Client: The target is a bacterial HotDog ACOT-type domain-containing protein: MELISTKICKTSDIGVNDNLFGGTMLSWMDEAGGTYAAIKCCTPNMITLKIDEVVFQRPVKVKEHIKIYGKILSIGKSSIKLKIEAYRLNFNEHGQEDLVCSTQMLFVRINENGRATPIEEMVRVNLVKNL

The starting binder is an antibody Fv: VH: QVQLQQWGAGLLKPSETLSLTCAVYGGAVSELDLSWIRQPPGKGLEWIGEIFAFGSTNYNPSLKSRVTMSVDTSKNQFSLKVSSVTAADTAVYFCARWVLGEDFNGVWGKGTTVTVSS VL: QSVLTQPPSASGTPGQRVSISCSGSSSNIGGHIVWWYQQLPGTAPKLLIFDSDQRPSGVPDRFSGSKSGTSASLAISGLRSEDEADYYCAAWDDSLNMHVFGTGTKVTVL

How does it sit on the target?

Consultant: Every structure and outcome here is a computed prediction, untested by experiment. H: and L: mark the binder's heavy and light chains, target residues have no prefix, and numbering runs sequentially along each chain.

H:D33 and H:E50 meet the target loop bearing K77 and S78, while H:E31 pairs with K50. In CDR-H2, H:A53 and H:F54 cover the hydrophobic strand residues I47, L49 and V108. H:L100 reaches I75 and V128, and the light chain lies along the helix carrying E121, V125 and K129.

Client: What's the binding verdict on the first candidate, H:A53M?

Consultant: Favorable: stronger predicted binding. This CDR-H2 position rests against V108 before and after, but methionine's longer nonpolar side chain may fill the space better. Elsewhere, H:F54 gains contact with R115 and A116, and H:W98 with I75, while H:F52 leaves S78 and H:D33 loses its hydrogen bond to the K77 backbone. The substitution is carried forward.

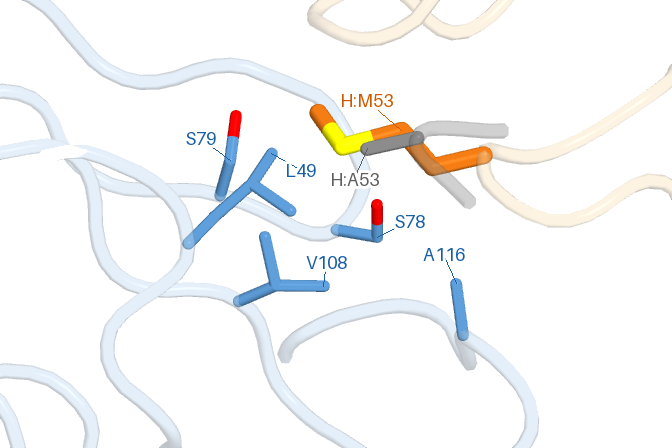
H:A53M near L49, S79 and V108, with the old side chain gray, the new one orange and target residues blue. Throughout, dashed lines are the polar contacts of just the one model drawn; the text counts only contacts that most of the models share.

Client: What do you expect of H:L100N relative to the best design so far?

Consultant: Binding is predicted to be greatly impaired. In CDR-H3, leucine lies against V128 and makes a backbone-to-backbone hydrogen bond with I75. Asparagine loses both and only grazes S74 and I75, and the recent gains at H:F54 and H:W98 disappear. A polar amide probably suits this hydrophobic spot poorly. Leucine stays.

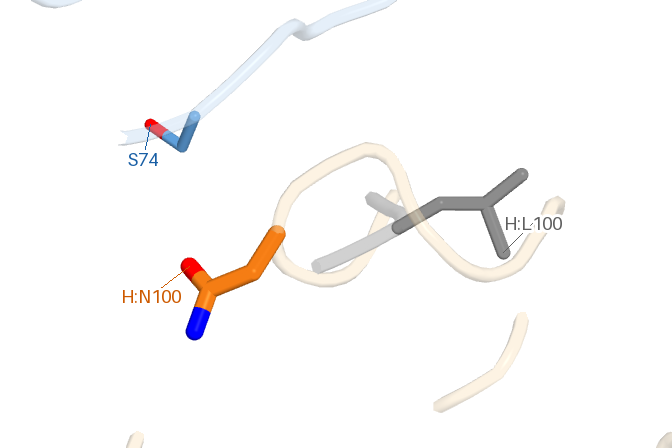
H:L100N beside target S74, with the old binder laid onto the new pose.

Client: Is H:L100I beneficial, detrimental or neutral?

Consultant: Neutral, by prediction. Isoleucine preserves the I75 backbone bond and the V128 contact, although H:F52 and H:W98 come away from K77. An equally large hydrophobic side chain appears to serve about as well, and the design keeps leucine.

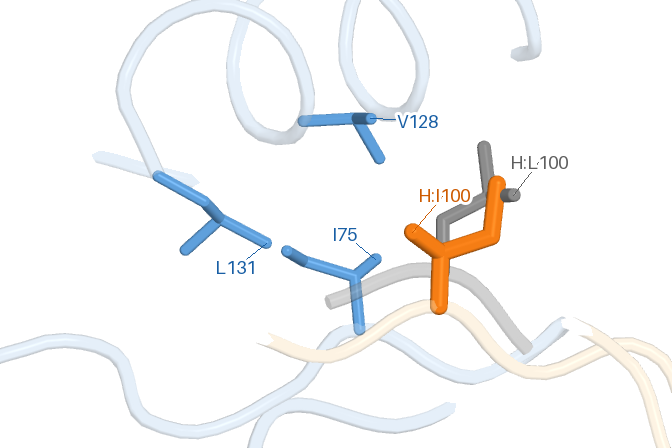
H:L100I with target I75, V128 and L131.

Client: What's the verdict on H:S56Y?

Consultant: Unfavorable: much weaker predicted binding. This CDR-H2 serine only brushes R115 and A116 in the best design so far. With tyrosine, the antibody cannot be placed reliably, so its new contacts are unknown. There may be too little room for an aromatic ring, and serine is retained.

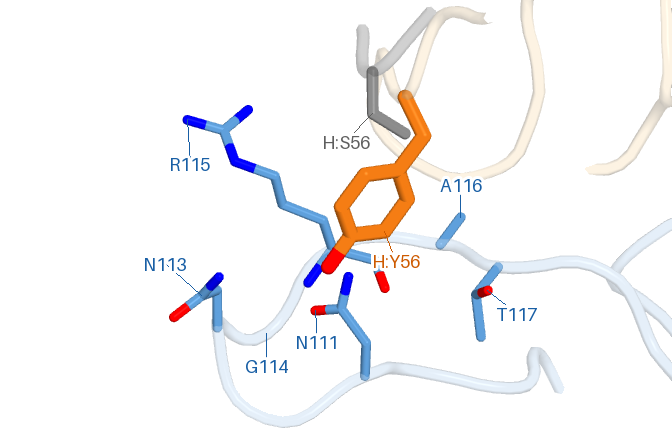
H:S56Y laid onto the earlier design's pose, near target G114, R115 and A116.

Client: How should L:D51W compare with the best design so far?

Consultant: Likely impaired, according to the prediction. The CDR-L2 aspartate touches V125 and forms a salt bridge with K129. Tryptophan still touches both and also reaches M122, but the salt bridge goes, as does the contact between L:W35 and V125. The added nonpolar surface apparently fails to repay those losses, so aspartate stays.

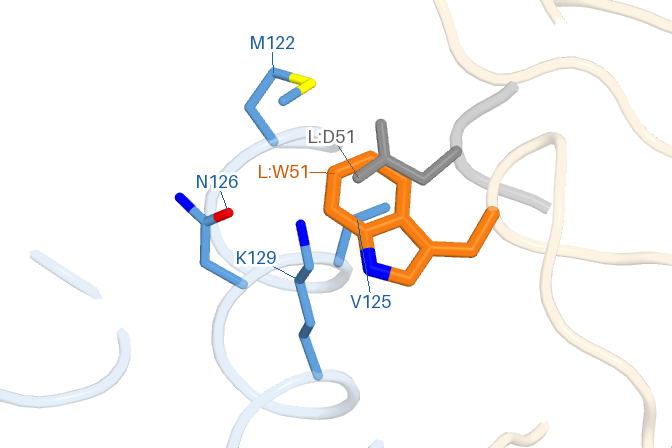
L:D51W with target M122, V125 and K129.

Client: Which label fits H:E31I: beneficial, detrimental or neutral?

Consultant: Detrimental, with a large predicted loss. The CDR-H1 glutamate lies against K50 and L106 and pairs with the lysine's charge. The isoleucine candidate has no dependable binding pose and is dropped. A branched, wholly nonpolar side chain may be a poor neighbour for that lysine.

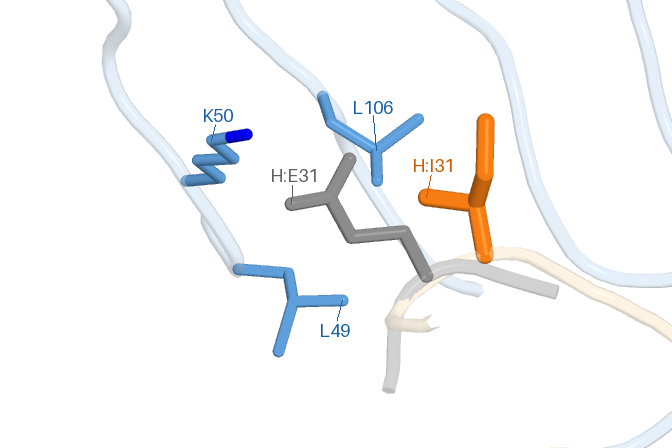
H:E31I with target L49, K50 and L106.

Client: What's the binding verdict on H:L100V?

Consultant: Unfavorable: weaker binding is expected. Valine keeps both the I75 backbone bond and the V128 contact, so the contacts alone don't explain the drop. Being smaller than leucine or isoleucine, it may fill the space less completely, though it does less harm than polar asparagine. Leucine remains.

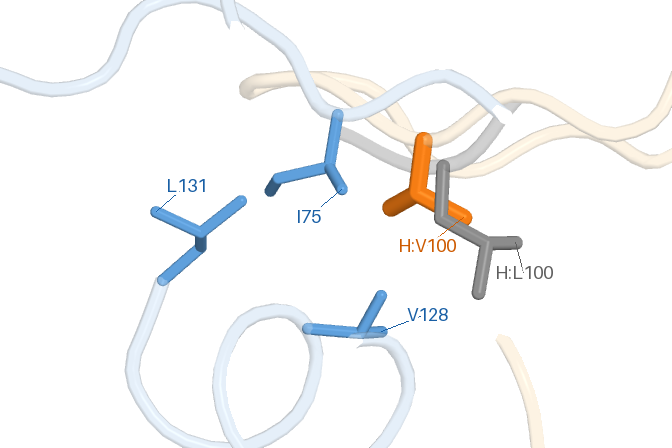
H:L100V with target I75, V128 and L131.

Client: What's the expected outcome of L:I33W against the best design so far?

Consultant: Severely impaired in the prediction. This CDR-L1 isoleucine nestles against E121, M122 and V125, and its backbone hydrogen-bonds to E121. No trustworthy arrangement emerges with tryptophan. Its bulk plausibly cannot fit so close to the helix, and isoleucine is kept.

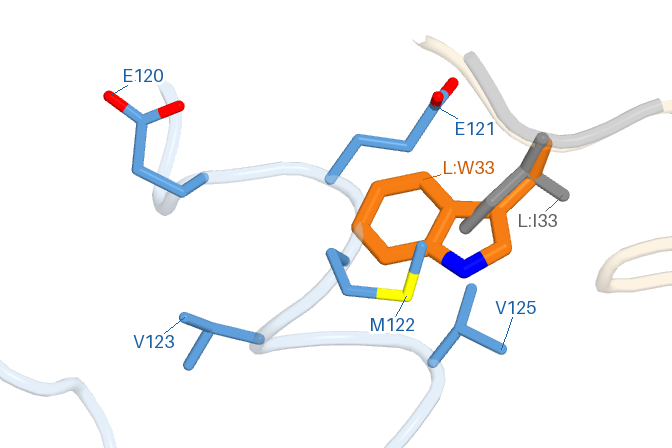
L:I33W laid onto the earlier design's pose, near target E121, M122 and V125.

Client: Would you call H:D33S beneficial, detrimental or neutral?

Consultant: Strongly detrimental, as modelled. The CDR-H1 aspartate sits against K77 and hydrogen-bonds to both the backbone and side chain of S78. With serine, the antibody's placement becomes uncertain. Serine can form hydrogen bonds too, but probably lacks the reach and negative charge that suit this loop. Aspartate stays.

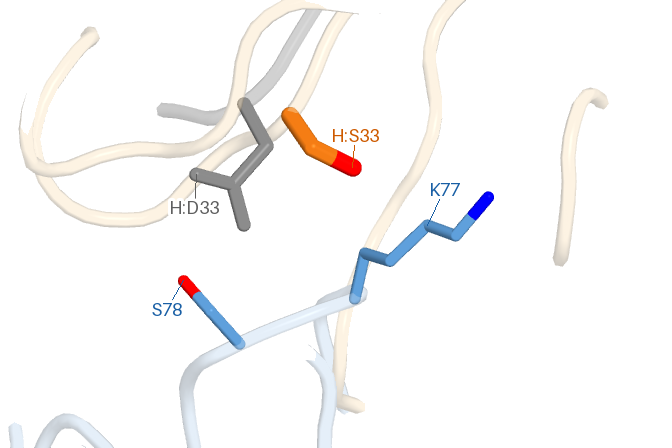
H:D33S laid onto the earlier design's pose, beside target K77 and S78.

Client: What's the verdict on H:E50V?

Consultant: Unfavorable: far weaker predicted binding. This CDR-H2 glutamate forms a salt bridge with K77, which valine cannot do, and the candidate finds no reliable pose. The change may leave the lysine's charge poorly compensated within the interface, so it is set aside.

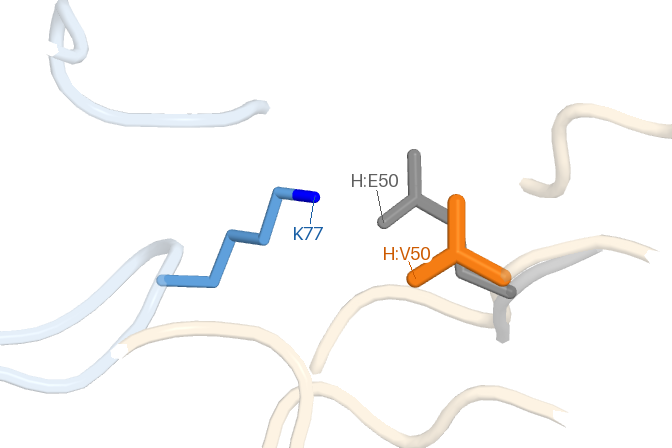
H:E50V laid onto the earlier design's pose, beside target K77.

Client: And H:E50N, relative to the best design so far?

Consultant: Binding is expected to be greatly impaired. Again the partner for the K77 salt bridge is gone, and the modelled complex is too uncertain to read. Polarity alone seems insufficient. Both replacements are shorter than glutamate as well as uncharged, so charge and reach cannot be separated. Glutamate remains.

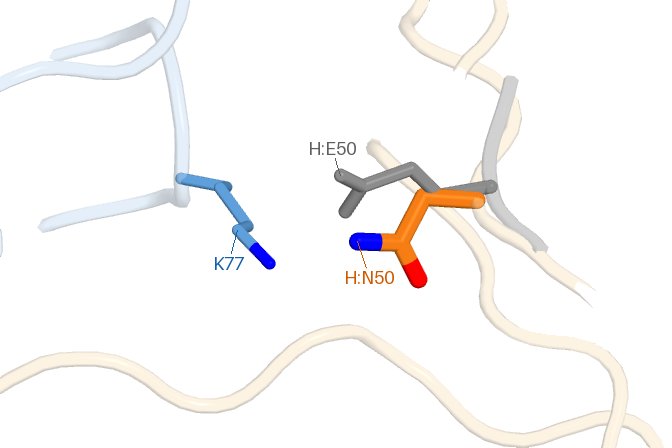
H:E50N laid onto the earlier design's pose, beside target K77.

Client: Choose a label for L:S52L: beneficial, detrimental or neutral.

Consultant: Beneficial, by prediction. Neither serine nor leucine makes lasting contact with the target from this CDR-L2 position, so the contacts offer no explanation. An indirect effect on the loop carrying L:D51 is conceivable. The substitution joins H:A53M in the best design so far.

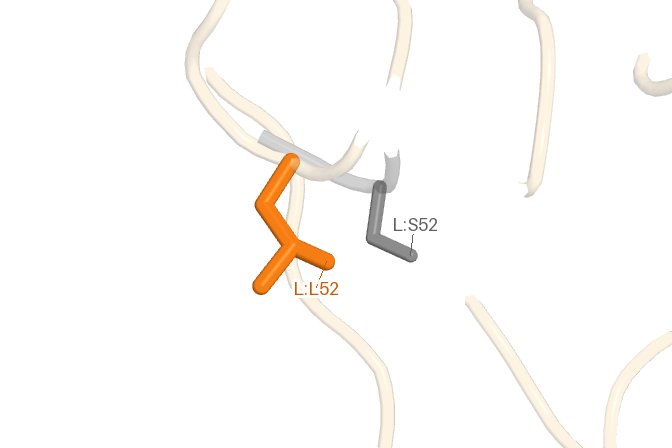
L:S52L, with no target residue close enough to be drawn.

Client: What's the binding verdict on H:E31Q?

Consultant: Indifferent: no real change in predicted binding. Glutamine gives up the salt bridge but still lies against K50 and L106, and now touches L49. H:D33 regains its bond to the K77 backbone, while H:W98 leaves I75. Taken with the isoleucine result, this suggests that a long, flexible, polar side chain matters more here than charge. The design keeps glutamate.

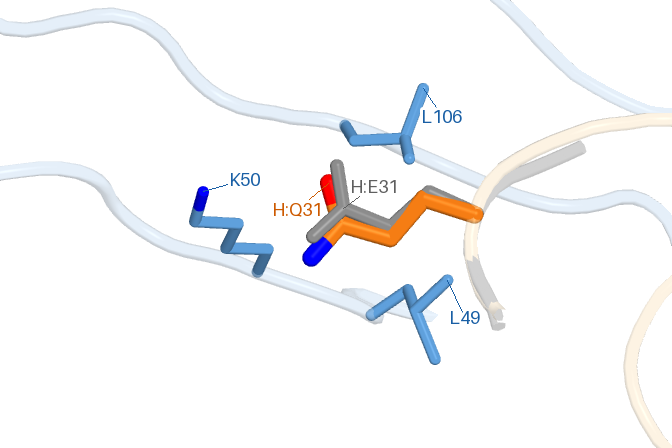
H:E31Q with target L49, K50 and L106.

Client: How is H:D33W expected to fare against the best design so far?

Consultant: Much worse, in the prediction. Tryptophan spreads over G76, K77 and R124 but forfeits aspartate's hydrogen bonds to S78. H:W98 also loses contact with I75 and G76, and new packing by neighbouring CDR-H2 residues does not rescue the candidate. With both a small and a large replacement faring badly, the carboxylate itself seems important, and it stays.

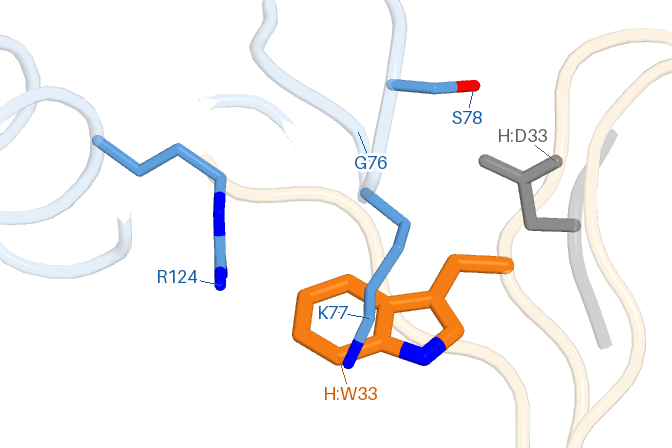
H:D33W with target G76, K77, S78 and R124.

Client: Is H:F104L beneficial, detrimental or neutral?

Consultant: Beneficial, as computed, and it is carried forward. This CDR-H3 position has no persistent target contact with either side chain. H:W98 loses its contact with I75, which does not account for a gain. Leucine might alter how the loop settles within the antibody, but that is conjecture.

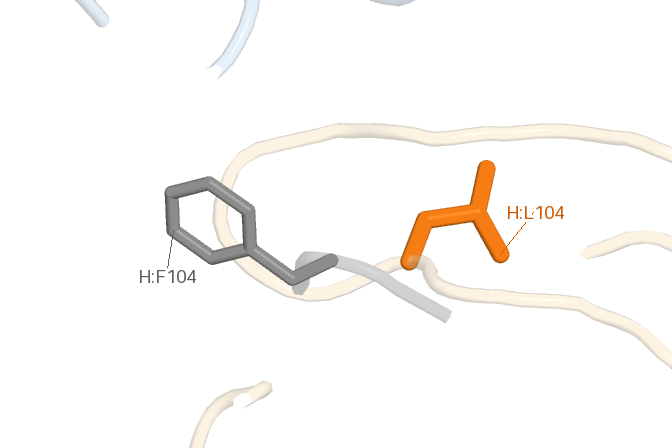
H:F104L, with the old binder laid onto the new pose and no target residue close enough to be drawn.

Client: Which design comes out best overall?

Consultant: The one carrying H:A53M/H:F104L/L:S52L, which is predicted to bind far better than the start and has a confidently modelled interface: VH: QVQLQQWGAGLLKPSETLSLTCAVYGGAVSELDLSWIRQPPGKGLEWIGEIFMFGSTNYNPSLKSRVTMSVDTSKNQFSLKVSSVTAADTAVYFCARWVLGEDLNGVWGKGTTVTVSS VL: QSVLTQPPSASGTPGQRVSISCSGSSSNIGGHIVWWYQQLPGTAPKLLIFDLDQRPSGVPDRFSGSKSGTSASLAISGLRSEDEADYYCAAWDDSLNMHVFGTGTKVTVL

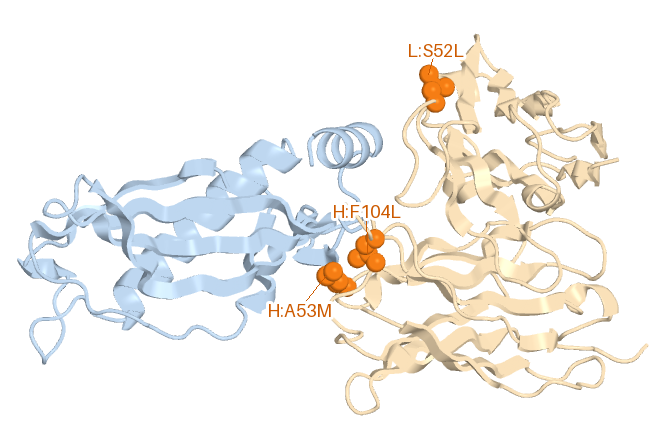
The whole final complex, with the target pale blue, the binder pale orange and the side chains of H:A53M/H:F104L/L:S52L as orange spheres.

Client: So what does this target want from a binder?

Consultant: The predictions favor acidic partners for the K77 and S78 loop: aspartate at H:33 for hydrogen bonds and glutamate at H:50 for the salt bridge. They also prefer aspartate to tryptophan at L:51, opposite K129. Beside K50, H:31 accepts glutamate or glutamine.

At the nonpolar patches they favor hydrophobic side chains of fitting size: methionine at H:53 against V108, leucine or isoleucine at H:100 against V128, and isoleucine at L:33 against the helix. Leucines at L:52 and H:104 help without steady target contact, for reasons that remain unclear.

They argue against removing the acids that face K77, placing isoleucine at H:31, or making H:100 smaller or polar. They also disfavor bulky aromatics at H:33, H:56, L:33 and L:51. Even where such a ring reaches new target residues, it appears not to make up for the hydrogen bonds or salt bridge it replaces.